# Side-chain swaps in a nanobody against TonB

The target was TonB from Pseudomonadota: MRLSKISVFFIMGVMTGCASVPLNVYYDHEVTAPATPFNRVKPDYPPSAARNNISGFIVADLVIAENGTVEAINIIESVPSGVFDKNGENAIKKWQYKPARLNGEPVKQYTKVRLDWNI

The starting binder was a nanobody (VHH): ELQLVESGGGLVQAGGSLTVSCAASGFISSTYAFGWSRQAPGKERELVAMISSGGYIEYADTVEGRFTISRDNAKNTLYLQMNSLKPEDTAMYYCVAIDPSGTVNVNEPDDYWGQGTQVTVSG

The site lay along TonB strands at T36 to F38, K98 and T111 to W117, and on the loops beside them. The nanobody's CDR3 paired its backbone with TonB R114 and D116 and also met TonB R40 and K42, while CDR2 reached TonB A33, T36, K98 and R101.

Residues are numbered sequentially along each chain, not by an antibody scheme, and belong to the binder unless labeled TonB. All structures and changes in binding were computed, not measured. Each design was made from the best one so far, called the working design.

## Design 1: G102->W and V104->Y

G102 made a backbone hydrogen bond with TonB R114. V104 paired with the backbone of TonB R114 and D116 and rested against TonB R40, K42 and W95. Modeling suggested that the two swaps greatly loosened binding, and they were dropped.

The variant could not be placed reliably. Two large rings may have crowded the paired backbones, though neither could be blamed individually.

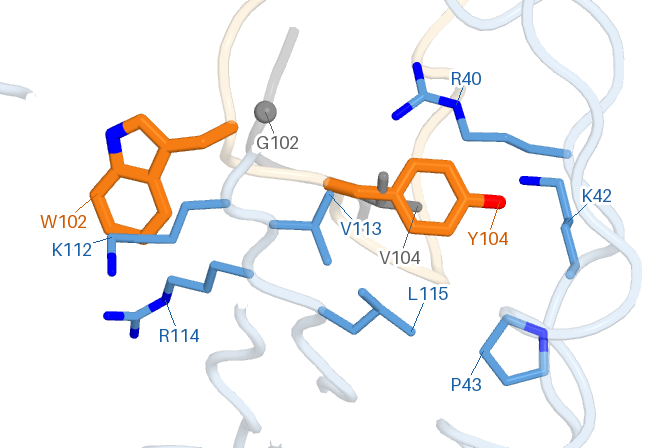
G102->W and V104->Y are shown near TonB R40, K42 and R114, with old side chains gray, new ones orange and target residues blue. Throughout, dashed lines are the polar contacts of just the one model drawn; some don't hold up in repeat predictions, and the text doesn't count them.

## Design 2: S101->D and T103->D

The backbone of S101 hydrogen-bonded to TonB R40, and T103 lay against TonB R114. Predicted affinity declined steeply, so the working design stood.

No dependable pose emerged. Nearby arginines might seem to invite aspartate, but a poorly aligned carboxylate can cost more in lost hydration than it recovers, which may have happened here.

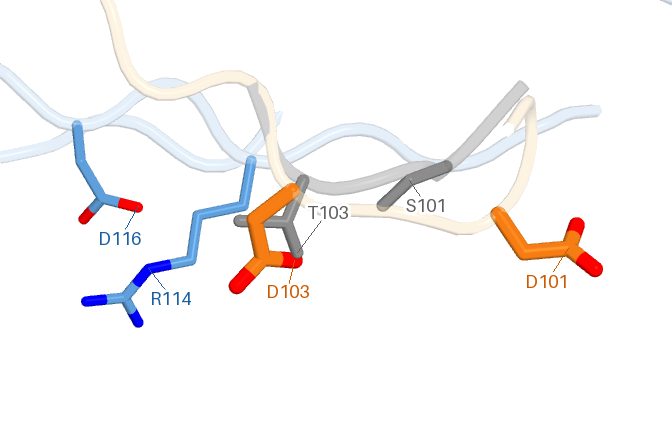
S101->D and T103->D are shown with TonB R114 and D116.

## Design 3: E58->V and E108->G

In CDR2, E58 formed a salt bridge with TonB R101, while in CDR3 the backbone of E108 bonded to TonB K42. The pair was flagged for a large predicted loss of affinity and set aside.

The binding geometry was uncertain. Valine cannot form a salt bridge and glycine makes a loop more flexible, so either swap could have contributed.

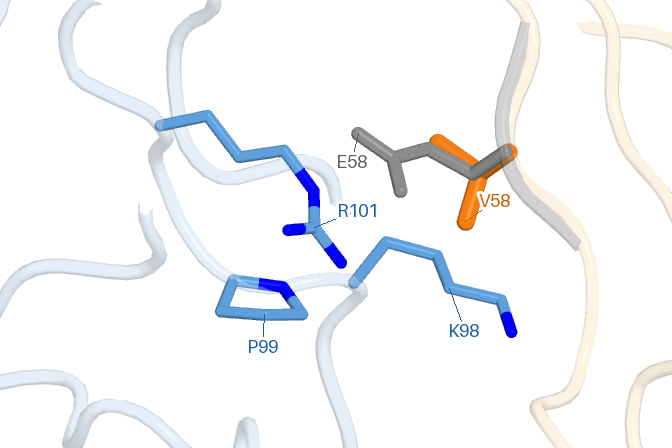
E58->V is shown near TonB K98, P99 and R101, with the variant laid onto the earlier design's pose.

## Design 4: G102->D

G102, having no side chain, met TonB R114 through its backbone. After the swap, predicted affinity was higher, and this became the working design.

D102 kept the backbone bond and added contact with TonB K112. That contact and the positive surroundings probably helped, although no salt bridge appeared.

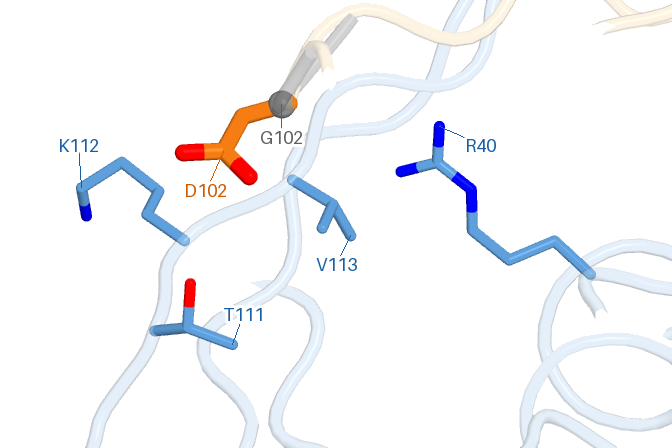
G102->D is shown among TonB R40, T111, K112 and V113.

## Design 5: Y59->I

Y59 in CDR2 only grazed TonB K98. Relative to the working design, the swap made the modeled interaction neither clearly stronger nor weaker, and it was not kept.

I59 had no lasting contact with the target, suggesting that the ring had contributed little.

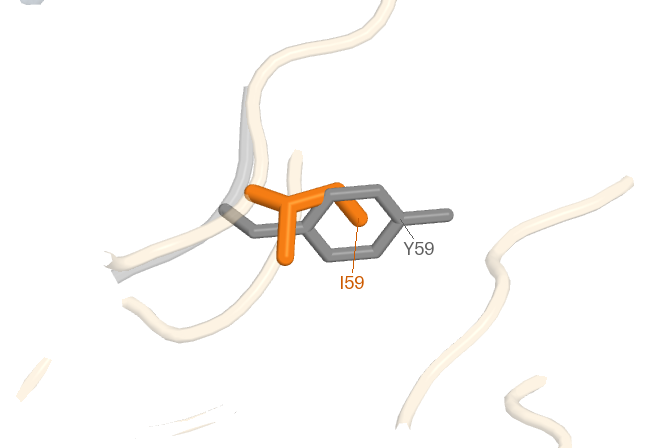
Y59->I is shown with no target residue close enough to draw.

## Design 6: P100->L and N107->Y

In CDR3, P100 sat against TonB P37, and N107 hydrogen-bonded to the backbone of TonB N118. The computed effect on binding was severely detrimental, and both swaps were discarded.

L100 touched TonB T36 and P37, while Y107 traded the hydrogen bond for contact with TonB Y45. V104 and N105 gained contacts, but M50 lost its packing against TonB T36 and K98, as did E58 against TonB R101. The binder may have shifted at CDR2's expense, through either swap or both.

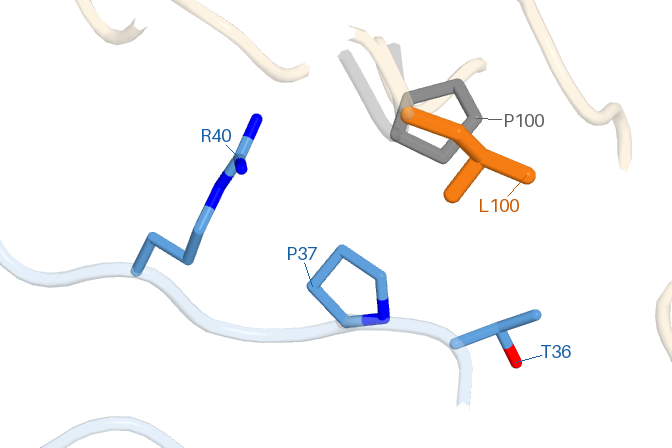
P100->L is shown beside TonB T36, P37 and R40.

## Design 7: D99->Y and N105->T

The backbone of D99 bonded to TonB R40, and N105 brushed TonB K42, D116 and N118. The model pointed to much looser binding, leaving the working design unchanged.

Without a trustworthy pose, contacts could not explain the loss. One or both original residues may have supported the shape of CDR3.

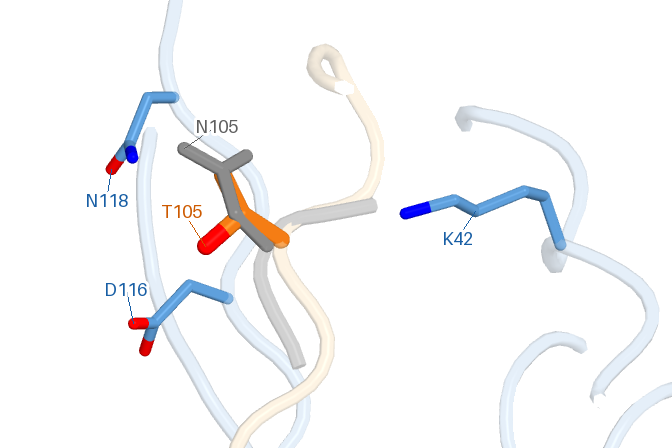
N105->T is shown with TonB K42, D116 and N118.

## Design 8: V104->W

In the working design, V104 nestled against TonB R40, K42 and L115, midway along the paired backbones. Predicted affinity fell sharply, and valine stayed.

W104 preserved the pairing and also reached TonB P43 and W95. However, E108 lost its hydrogen bond and D110 its salt bridge to TonB K42, and Y56 parted from TonB T32. The bulky indole probably made room for itself by disturbing other interactions.

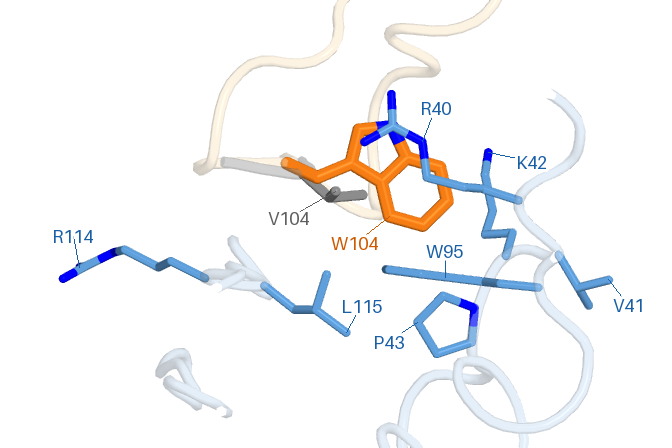
V104->W is shown among TonB R40, K42, P43, W95 and L115.

## Design 9: S101->N

S101 engaged TonB R40 through a backbone hydrogen bond. The prediction flagged a loss of affinity, so serine was retained.

N101 made the same bond, leaving the decline unexplained by contacts. A small side chain may simply suit this part of the loop.

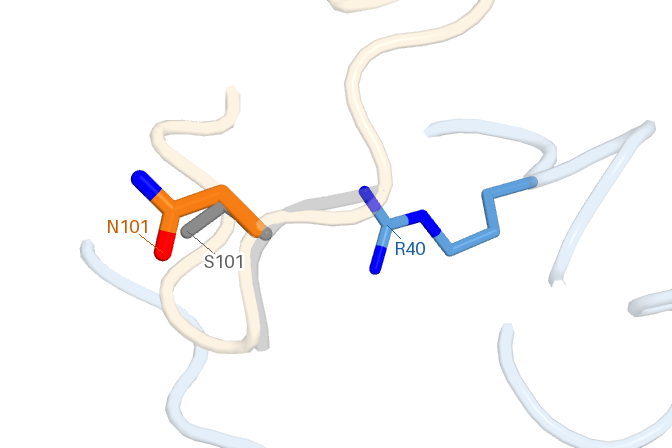
S101->N is shown next to TonB R40.

## Design 10: E58->D

E58 touched TonB K98 and R101 but formed a salt bridge only with the arginine. After the swap, computed affinity rose, and D58 joined D102 in the working design.

D58 formed salt bridges with both TonB residues. Being one methylene shorter, it apparently held its charge where the two could share it.

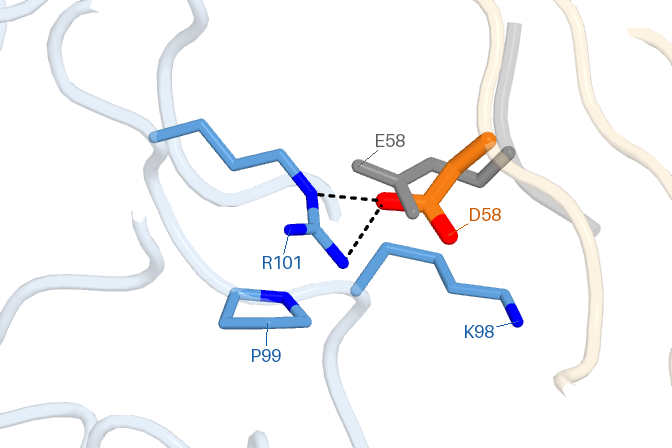
E58->D is shown with TonB K98, P99 and R101.

## Design 11: M50->I and I98->W

M50 in CDR2 lay against TonB T36 and K98, and I98 in CDR3 against TonB F38. Relative to the working design, the swaps weakened the predicted interaction, and the pair was not adopted.

I50 no longer reached TonB T36. W98 still touched TonB F38 and added a hydrogen bond to its backbone. Either the shorter reach at 50 or the extra bulk at 98 could have outweighed that bond.

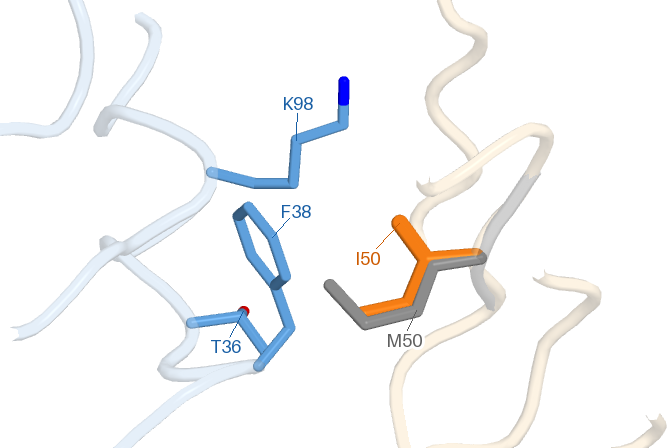
M50->I is shown near TonB T36, F38 and K98.

## Design 12: I98->W

I98, resting on TonB F38, was now swapped alone. The modeled effect on binding was unfavorable, and the working design stood.

W98 touched TonB P37 and F38, this time bonding to the proline's backbone. V104 gained contact with TonB W95, but D58 lost its salt bridge to TonB K98. In this loop, fitting the indole seemed to carry a cost elsewhere.

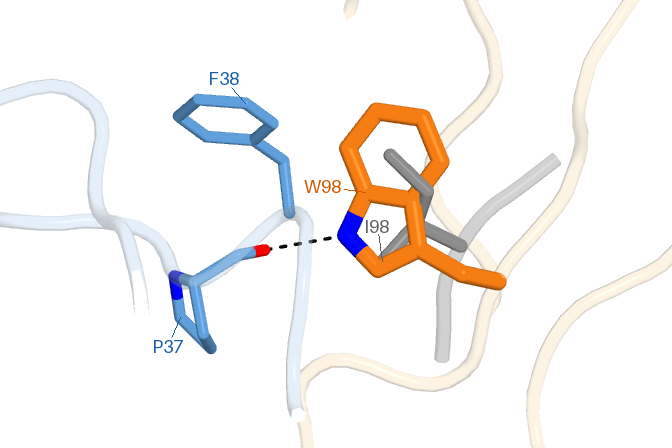
I98->W is shown beside TonB P37 and F38.

## Design 13: I98->W and P100->V

I98 and P100 contacted the adjacent TonB residues F38 and P37, respectively. The modeled complex suggested tighter binding, and both swaps entered the working design.

W98 lay against TonB F38 and bonded to its backbone, while V100 covered TonB T36 and P37. S52 gained contact with TonB T36, D110 with TonB K42, and the Y59 backbone bonded to TonB K98, which M50 no longer touched.

Since tryptophan alone had scored as a loss, valine made the difference in this setting, perhaps because removing the rigid proline let the loop accommodate the indole. P100->V was not tested by itself, so its independent value was unknown.

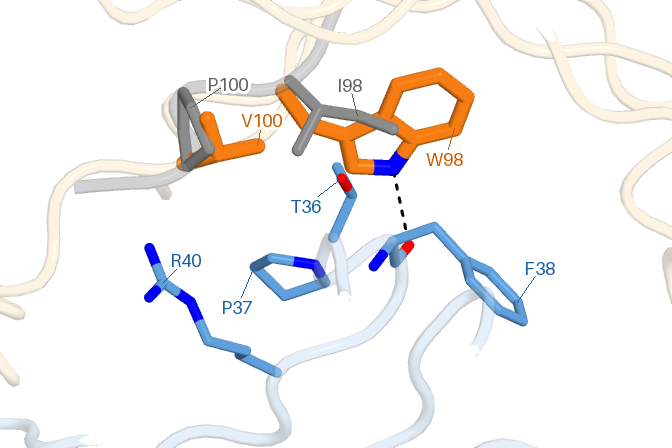
I98->W and P100->V are shown with TonB T36, P37, F38 and R40.

## Design 14: W98->R and V104->I

W98 both touched and hydrogen-bonded to TonB F38, and V104 sat against TonB R40, K42 and L115. Expected affinity dropped far below that of the working design, and neither swap was kept.

R98 retained the hydrogen bond but lost the packing. I104 additionally reached TonB W95 and V113, while framework residue L47 lost contact with TonB K98, and M50 with TonB T36 and F38. Lost aromatic packing and crowding at 104 were both plausible causes.

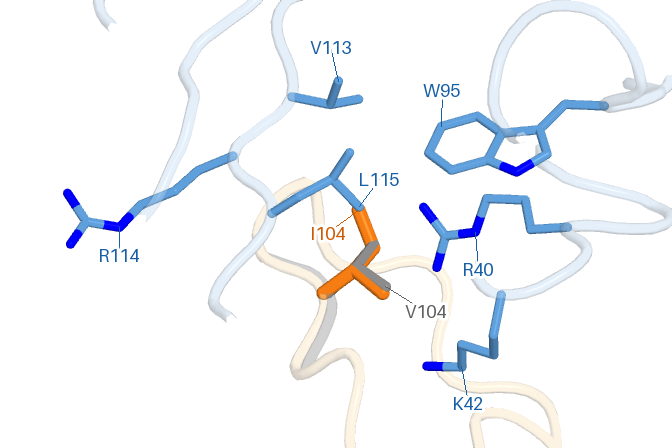
V104->I is shown among TonB R40, K42, W95, V113 and L115.

## Design 15: Y59->F

Y59 now hydrogen-bonded to TonB K98 through its backbone. The swap was predicted to leave affinity about the same, and tyrosine remained.

F59 made the same bond, which had no need of the missing hydroxyl. As with isoleucine, the side chain seemed to matter little.

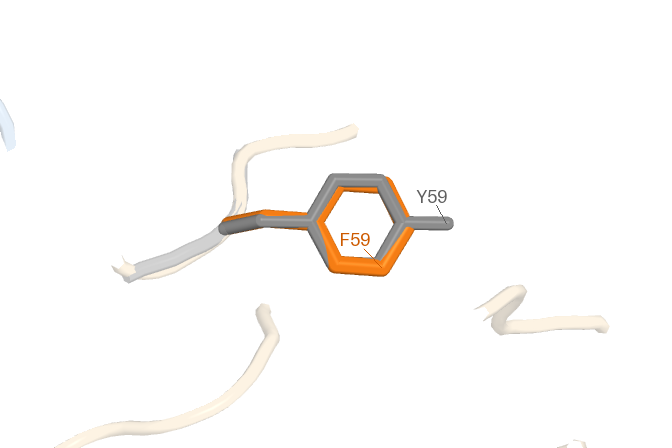
Y59->F is shown without target residues, none being near enough to draw.

## What TonB wants from a binder

Design 13 was the best overall, carrying E58->D, I98->W, P100->V and G102->D. Its interface was modeled with confidence, and its predicted binding was far better than that of the starting nanobody.

Its sequence was: ELQLVESGGGLVQAGGSLTVSCAASGFISSTYAFGWSRQAPGKERELVAMISSGGYIDYADTVEGRFTISRDNAKNTLYLQMNSLKPEDTAMYYCVAWDVSDTVNVNEPDDYWGQGTQVTVSG

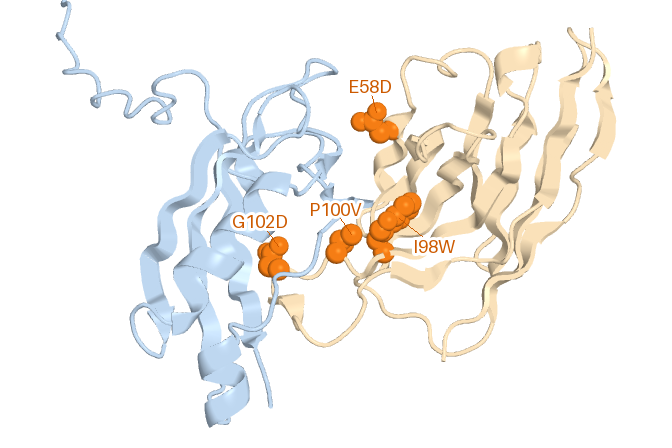
The final complex is shown with TonB pale blue, the binder pale orange and side chains that differ from the start as orange spheres.

The predictions favor a CDR3 whose backbone pairs with TonB R114 and D116 through positions 102, 104 and 106, with a compact valine at 104. They also favor well-placed acids on this basic surface: D58 between TonB K98 and R101, D102 beside TonB K112, and the unchanged D110 at TonB R40. Along TonB T36 to F38, they favor tryptophan at 98 together with valine at 100, with M50 packing nearby. Position 59 appears tolerant.

They disfavor tryptophan at 104, asparagine at 101, and tryptophan at 98 while proline remains at 100. Tyrosine or isoleucine at 104, and aspartates at 101 and 103, also deserve caution, although these were tested only in double swaps. Throughout, a larger side chain's new contacts have to be weighed against those lost across the rest of the modeled interface.